Mutating a minibinder against a winged helix protein

Target sequence: MFGVELSSEHCWDVIVTLYLSKCSQTRMSITDVSYATGISAATVIRWLNVLSANEMLVRTADPLDGRRTWISLTNEAWKKVEVFFARQKAKSYTDTNKVSEAA

Starting binder, 90 residues: SKKFIKRILKKLIRFIRFVKRKNKNESDDDPQDAVKNLAKVLAKFANAFGISSAFFSSFFSSFPKNASSSSGEALLSALERFLEKILDSL

In silico complex, binder last:
Amino acid sequence: MFGVELSSEHCWDVIVTLYLSKCSQTRMSITDVSYATGISAATVIRWLNVLSANEMLVRTADPLDGRRTWISLTNEAWKKVEVFFARQKAKSYTDTNKVSEAA
Amino acid sequence: SKKFIKRILKKLIRFIRFVKRKNKNESDDDPQDAVKNLAKVLAKFANAFGISSAFFSSFFSSFPKNASSSSGEALLSALERFLEKILDSL
């Protein structure tokens, strides 16, 4: 799961942005991620390196511009984000049921 | 959990603004496909966001199917305003 990385707002913002990128099939460069998150490019690069080290990131060289790199989540990381959202819904439902039963 | 939902909605709105800017500066992507895929994401999380699925279905049924780039920007702007209304209601 996304323990320490999820507690960092910047890392979470980068993950959610790449999740939306994959869902919408919108390719993103590092500059695109920086713009979409409002986080500096230097900080984005640091979090992308963390994601890469955790096998959550795919980098694909642009065949038309060898200096540009496209950034996406691995399929496995994308599925982990979906599981996270499903667990947030289930947790919210369970908390609501506990409150309702207590009443 | 309203805080979590508000945070996700804010990120989605910001992402939509990025897609609108990208389409103005680059013409490789079809903005209508992006809108359809983002709408599917919202529909998937409608229960978690406390948003009626009928409300989402009504909004999505109004999407034109034309692939015009000004039609695509209008759809992105409509989705942006729709999400802002949801965010304000929370």
């Amino acid at each position: 799961m996304f323990g320490v990385e999820l507690s960092s707002e910047h890392c979470w913002d980068v993950i959610v942005t790449l999740y939306l990128s994959k869902c919408s099939q919108t390719r993103m460069s590092i500059t695109d991620v920086s713009y979409a998150t409002g986080i500096s490019a230097a900080t984005v690069i640091r979090w992308l390196n963390v994601l890469s080290a955790n096998e959550m990131l795919v980098r694909t060289a642009d065949p038309l511009d060898g200096r540009r790199t496209w950034i996406s989540l691995t399929n496995e990381a994308w599925k982990k984000v979906e599981v996270f959202f499903a667990r947030q819904k289930a947790k919210s439902y369970t908390d609501t049921n506990k409150v309702s039963e207590a009443a | 959990s309203k805080k979590f939902i508000k945070r996700i909605l804010k990120k989605l709105i910001r992402f939509i603004r990025f897609v609108k800017r990208k389409n103005k500066n680059e013409s490789d992507d079809d903005p209508q496909d992006a809108v359809k895929n983002l709408a599917k994401v919202l529909a998937k999380f409608a229960n978690a966001f406390g948003i009626s699925s009928a409300f989402f279905s009504s909004f999505f049924s109004s999407f034109p199917k034309n692939a015009s780039s000004s039609s695509g920007e209008a759809l992105l702007s409509a989705l942006e305003r729709f999400l802002e209304k949801i965010l304000d209601s929370l």

The target is a winged helix DNA-binding domain-containing protein from Novosphingobium sp. B1. The site includes hydrophobic residues (Trp12, Val16, Leu20, Met28, Tyr35, Phe84, Phe85), acidic ones (Glu9, Asp13, Asp32, Glu82) and a loop from Gln25 to Met28. The binder meets it mainly with helices 1 and 2. All structures and binding effects here are computed, not measured. Each design is built on and compared with the reference, the best design so far, which at first is the starting binder. Mutations always name binder residues.

The first design is Lys11Leu. In helix 1, Lys11 lies against target Asp13 and Val16 and forms a salt bridge with Asp13. With Lys11Leu in place, predicted binding rises, and this design becomes the reference. Leucine keeps both neighbors but gives up the bridge. It probably makes a better hydrophobic partner for Val16, with no charge to strip of water on binding.

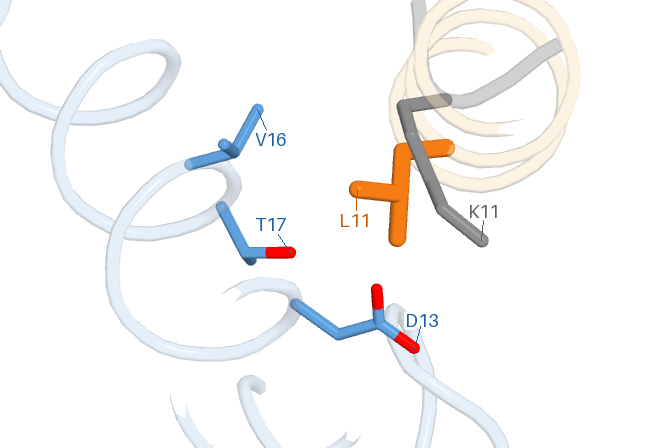
Lys11Leu beside target Asp13, Val16 and Thr17, with the old side chain gray, the new one orange and target residues blue. Throughout, dashed lines are the polar contacts of just the one model drawn; only those that persist from model to model count as bonds in the text.

Next is Lys3Arg + Arg21Glu, both in helix 1. Lys3 has no lasting target contact, and Arg21 rests on target Tyr35. Relative to the reference, the pair does essentially nothing to predicted binding and is not kept. Arg3 gains a salt bridge to target Glu9, while Glu21 only grazes Tyr35. A gain may offset a loss, or neither may matter much.

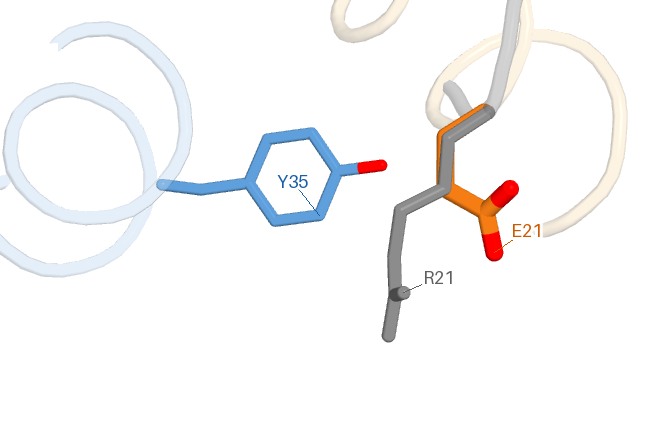
Arg21Glu beside target Tyr35.

Asn37Glu + Phe45Val changes helix 2, where Asn37 touches target Ser24 and Phe45 touches target Tyr19, Leu20 and Phe85. If these mutations are made, the binder is expected to bind better, and both enter the reference. Glu37 reaches Cys23 as well as Ser24. Val45 retains only Phe85, but binder Leu38 now meets target Leu20. Removing a bulky ring may let the helix settle differently, though the two mutations cannot be credited separately.

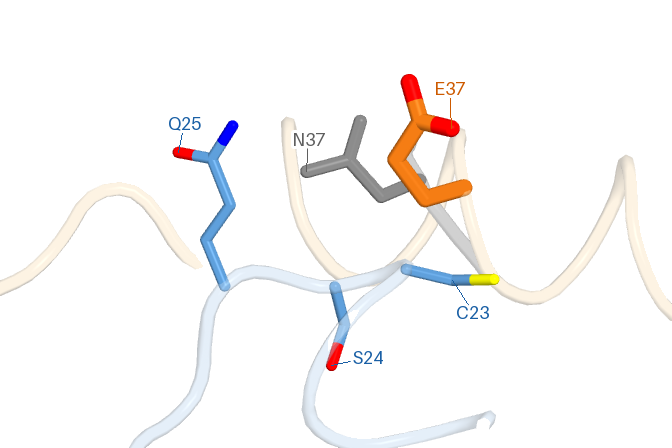
Asn37Glu beside target Cys23, Ser24 and Gln25.

In Arg14Val + Phe49His, the original Arg14 of helix 1 hydrogen-bonds to the backbone of target Tyr35 and touches Ala36. Phe49, in helix 2, sits against target Phe85 and Gln88. This pair greatly weakens predicted affinity and is dropped. Val14 keeps Ala36 but has no side-chain donor for the hydrogen bond, and His49 makes no persistent contact. The more polar histidine plausibly suits the Phe85 surface poorly, but either mutation could contribute.

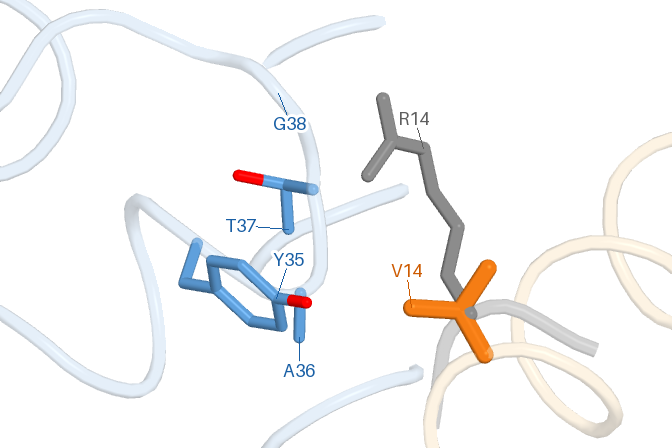
Arg14Val beside target Tyr35, Ala36, Thr37 and Gly38.

Phe15Trp + Phe18Trp enlarges two rings in helix 1. Phe15 contacts target Leu20, Ser21 and Met28, and Phe18 contacts target Thr26, Met28, Asp32 and Tyr35. With both tryptophans in place, computed binding falls sharply, so the reference stands. Trp18 adds Ala36 and a hydrogen bond to Asp32, but Trp15 trades Ser21 and Met28 for Ser24. Binder Lys22 loses its hold on target Thr26 and the Arg27 backbone, and binder Leu38 leaves Leu20. The extra bulk seems to disturb the surrounding fit.

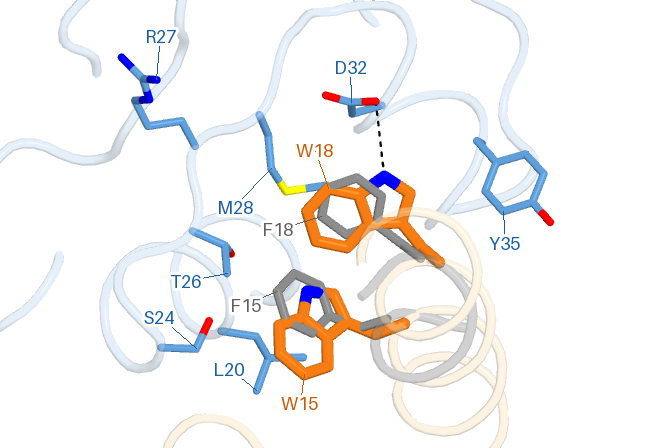
Phe15Trp and Phe18Trp among target Leu20, Ser24, Thr26, Arg27, Met28, Asp32 and Tyr35.

Ala48Leu replaces a small helix 2 residue that lies against target Phe85. Its predicted effect is to reduce binding, and it is set aside. Leu48 still touches Phe85, but farther along the helix, binder Leu38 and Val41 lose target Leu20, and Glu37 loses target Cys23. A larger side chain here may prop the helix away from the target.

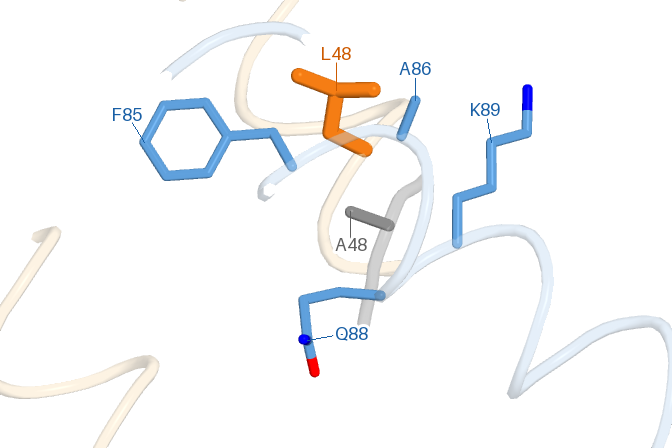
Ala48Leu beside target Phe85, Ala86, Gln88 and Lys89.

Ala34Pro alters a helix 2 residue that only brushes target Ser24 and Thr26. If it is made, the binder is expected to bind worse, so alanine stays. Proline makes the same faint contacts, while binder Glu37 loses target Cys23. Proline has no backbone NH and restricts backbone geometry, so it may distort this part of the helix.

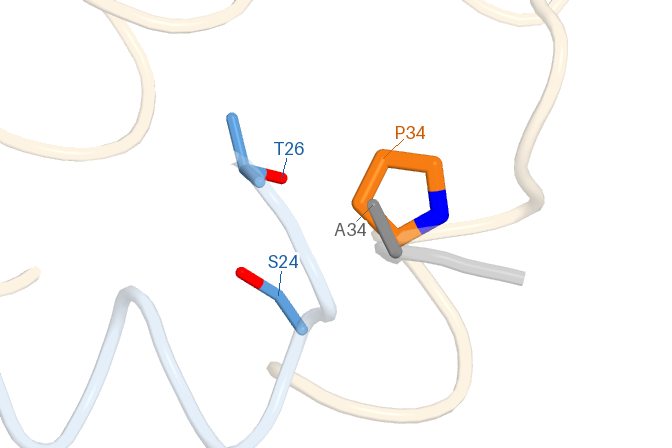
Ala34Pro beside target Ser24 and Thr26.

Arg7Ile removes a helix 1 arginine that lies against target Glu9 and forms salt bridges with Glu9 and Asp13. The mutation leaves predicted affinity about as it is and is not adopted. Ile7 has only glancing contact with target Trp12 and Asp13. The bridges apparently add little, perhaps because water competes well for these charges.

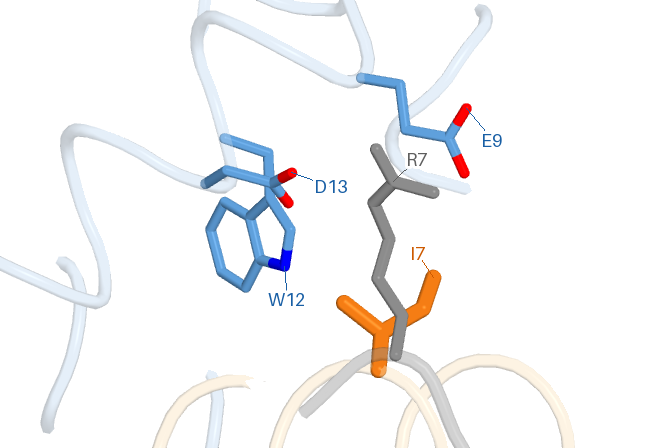
Arg7Ile beside target Glu9, Trp12 and Asp13.

Asp33Arg + Pro64Gln changes residues in helices 2 and 3, neither in regular contact with the target. With the pair in place, modelled binding rises, and both mutations join the reference. Arg33 lies along target Gln25 and hydrogen-bonds to it, and binder Glu26 gains a salt bridge with target Arg68. Gln64 still makes no steady contact. Arginine's reach to the loop is the more visible explanation, but replacing the proline could help through the binder's fold.

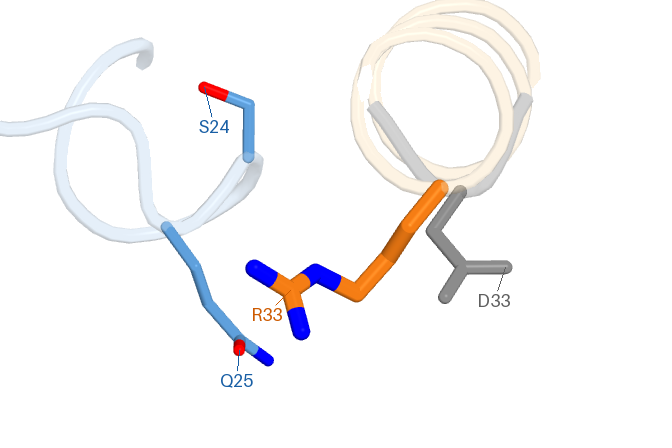
Asp33Arg beside target Ser24 and Gln25.

In Arg7Tyr + Lys44Met, Arg7 starts with its salt bridges to target Glu9 and Asp13 and a hydrogen bond to the Glu9 backbone. Lys44, in helix 2, touches target Glu82 and Phe85 and forms a salt bridge with Glu82. This variant reduces predicted binding and is discarded. Tyr7 hydrogen-bonds to Asp13, and Met44 contacts target Tyr19 and Phe85. Binder Val45 and Ala48 lose Phe85, and binder Phe4 loses target Trp12. Since Arg7Ile was tolerated, suspicion falls on the lost Glu82 bridge, although the tyrosine may also be disruptive.

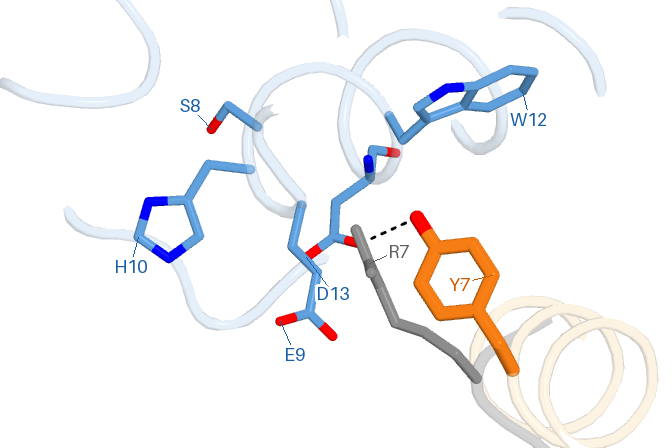
Arg7Tyr beside target Ser8, Glu9, His10, Trp12 and Asp13.

Glu26Tyr replaces the helix 1 glutamate that pairs with target Arg68. If it is made, the binder should bind about equally well by prediction, and the reference is unchanged. Tyr26 hardly reaches Arg68. That salt bridge therefore seems dispensable, and is unlikely to explain the gain from Asp33Arg + Pro64Gln.

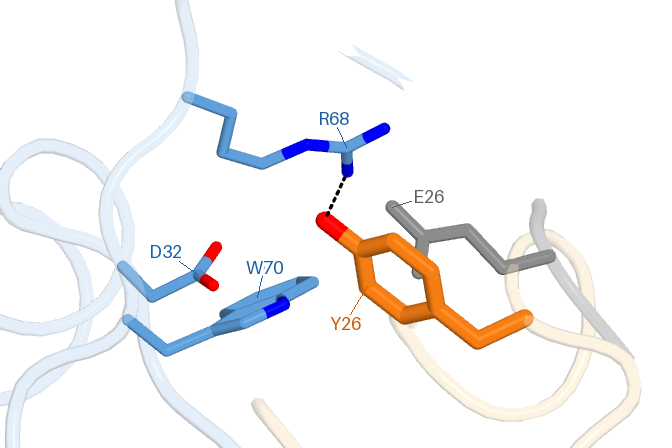
Glu26Tyr near target Asp32, Arg68 and Trp70.

Phe18Lys + Val45Ile changes the ring that lies among target Thr26, Met28, Asp32 and Tyr35, and the valine on target Phe85. The pair weakens predicted affinity and is not kept. Lys18 forms a salt bridge with Asp32, as does binder Lys22, and it retains Tyr35 but loses Thr26 and Met28. Ile45 still touches Phe85. The new charge pairs probably fail to replace the ring's packing, though the larger isoleucine may share the cost.

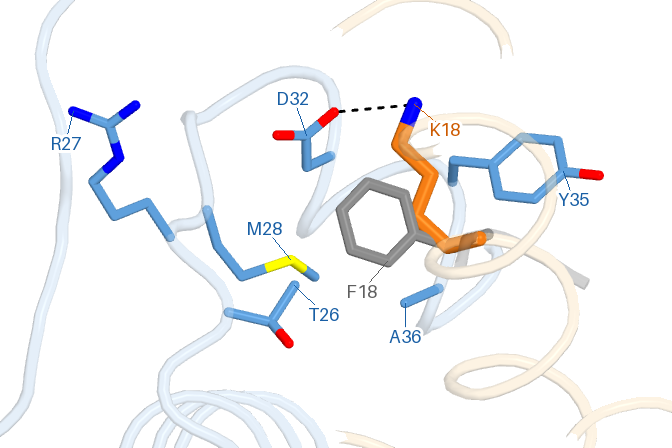
Phe18Lys among target Thr26, Arg27, Met28, Asp32, Tyr35 and Ala36.

In Arg14Ile + Ala48Glu, Arg14 begins hydrogen-bonded to the backbone of target Tyr35 and Ala36 and touching Ala36 and Thr37, while Ala48 rests on target Phe85. With these mutations in place, computed binding falls, and neither is retained. Ile14 keeps only Ala36. Glu48 adds target Ala86 and a backbone hydrogen bond with target Lys89, but binder Val41 loses target Leu20. Ala48Leu broke that contact too, which again suggests crowding at 48, though the loss of Arg14 may contribute.

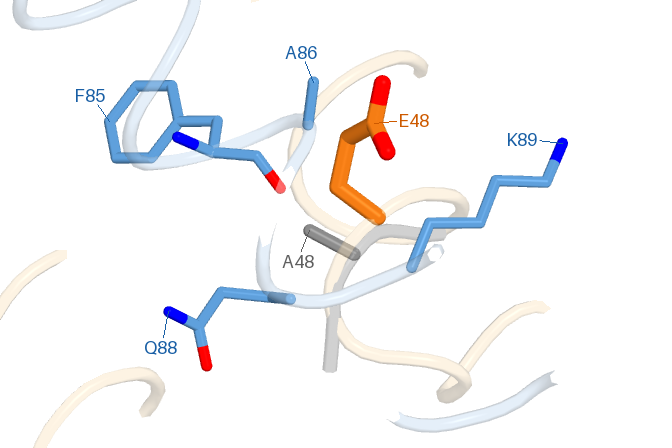
Arg14Ile's companion mutation, Ala48Glu, beside target Phe85, Ala86, Gln88 and Lys89.

Phe4Arg replaces a helix 1 ring that contacts target Trp12 and Phe84. It does essentially nothing to predicted binding and is not carried forward. Arg4 keeps Phe84, and binder Ile8 picks up Trp12. Arginine can lie against aromatic rings, which, with the help from Ile8, may make up for the phenylalanine.

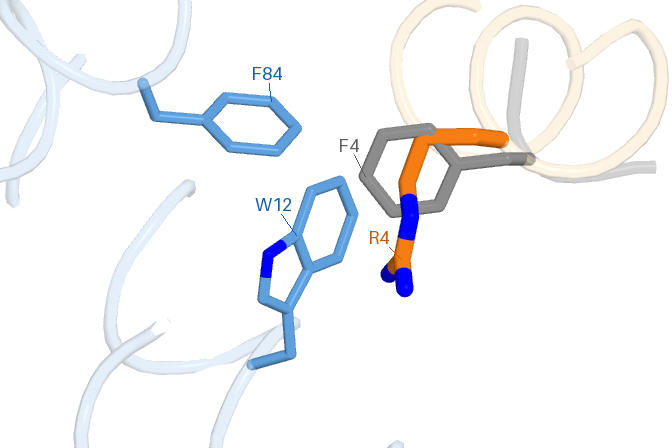
Phe4Arg beside target Trp12 and Phe84.

Arg7Glu + Arg14Tyr removes both the arginine paired with target Glu9 and Asp13 and the one bonded to the backbone of target Tyr35 and Ala36. If both mutations are made, the binder is expected to bind about as well, and the reference stays. Glu7 sits near the like charges of Glu9 and Asp13, and Tyr14 merely skims Ala36. Binder Arg21 gains a hydrogen bond to Tyr35, but the contacts do not fully explain the tolerance. Arg14's bonds appear dispensable, which points toward Phe49His and Ala48Glu in the earlier pairs, unless valine and isoleucine, with their low helix propensity, are themselves costly at 14.

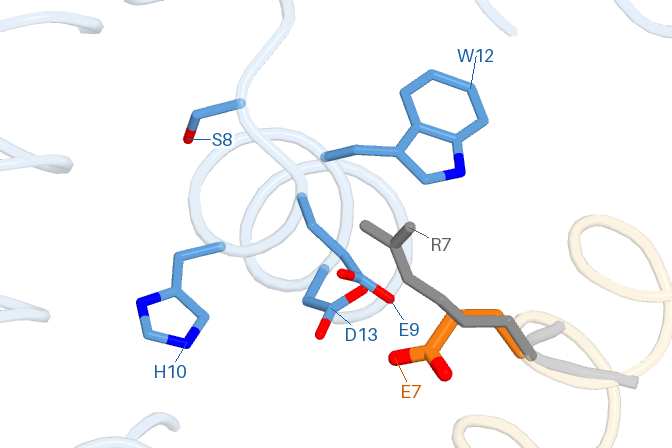
Arg7Glu beside target Ser8, Glu9, His10, Trp12 and Asp13.

Leu12Ala + Phe15Ile shrinks two helix 1 residues. Both touch target Leu20, and Phe15 also reaches target Ser21 and Met28. The pair greatly weakens predicted affinity and is dropped. Ala12 scarcely meets Leu20, and Ile15 keeps Leu20 and adds Thr17 but loses Ser21 and Met28. Binder Arg33 and Glu37 also lose target Gln25 and Cys23, respectively. The hydrophobic center is probably underfilled. Both replacements of Phe15 lose Ser21 and Met28, though neither is tested alone.

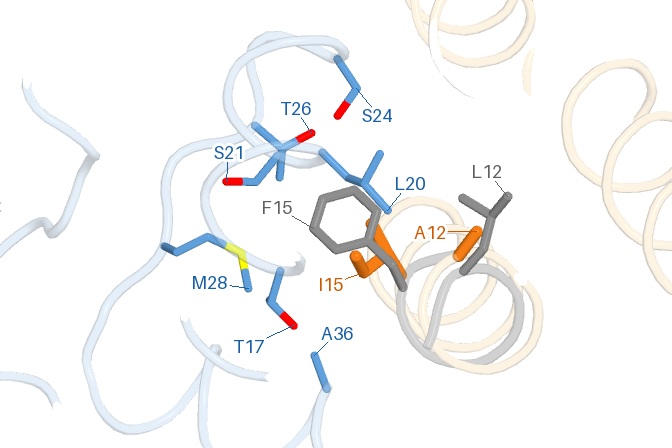
Leu12Ala and Phe15Ile among target Thr17, Leu20, Ser21, Ser24, Thr26, Met28 and Ala36.

Asn47Gln lengthens a helix 2 residue that touches target Lys89. With it in place, predicted binding stays level, and it is not adopted. Gln47 only brushes Lys89, suggesting that this contact matters little.

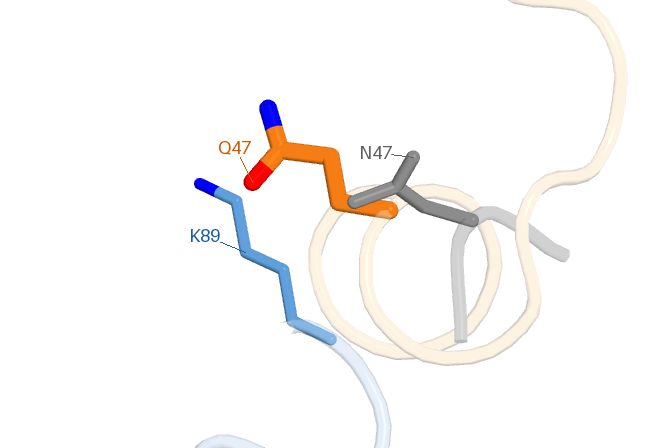
Asn47Gln beside target Lys89.

The best design overall carries Lys11Leu + Asp33Arg + Asn37Glu + Phe45Val + Pro64Gln. It is predicted to bind far better than the starting binder, and its interface is modelled with confidence.

Final binder: SKKFIKRILKLLIRFIRFVKRKNKNESDDDPQRAVKELAKVLAKVANAFGISSAFFSSFFSSFQKNASSSSGEALLSALERFLEKILDSL

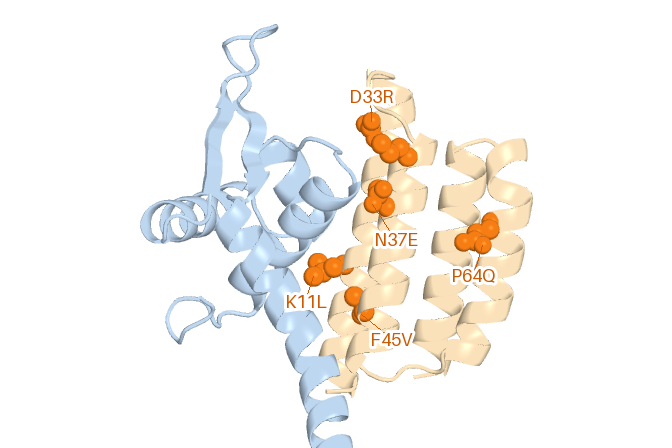
The final complex, with the target pale blue, the binder pale orange and side chains that differ from the start as orange spheres.

The predictions favor a closely fitted hydrophobic center. In binder helix 1, that means leucine at 11 against target Val16, leucine at 12 against Leu20, and phenylalanines at 15 and 18 covering Leu20, Met28 and Tyr35. In helix 2, binder Leu38 and Val41 also meet target Leu20, while valine at 45, alanine at 48 and phenylalanine at 49 cover target Phe85. Around this center, the favored design has Arg33 at target Gln25, Glu37 at Cys23 and Ser24, and Lys44 paired with Glu82. Apart from 11 and 48, the evidence for these positions comes from paired mutations or contacts alone.

Binder positions 4, 7, 26 and 47 each tolerate a replacement, as 14 does tyrosine in one pair, and the salt bridges to target Glu9, Asp13 and Arg68 seem to count for little. The predictions argue against enlarging 48, placing proline at 34, shrinking 12 and 15 together, or enlarging 15 and 18 together. Less certainly, they disfavor lysine at 18, methionine at 44 and histidine at 49.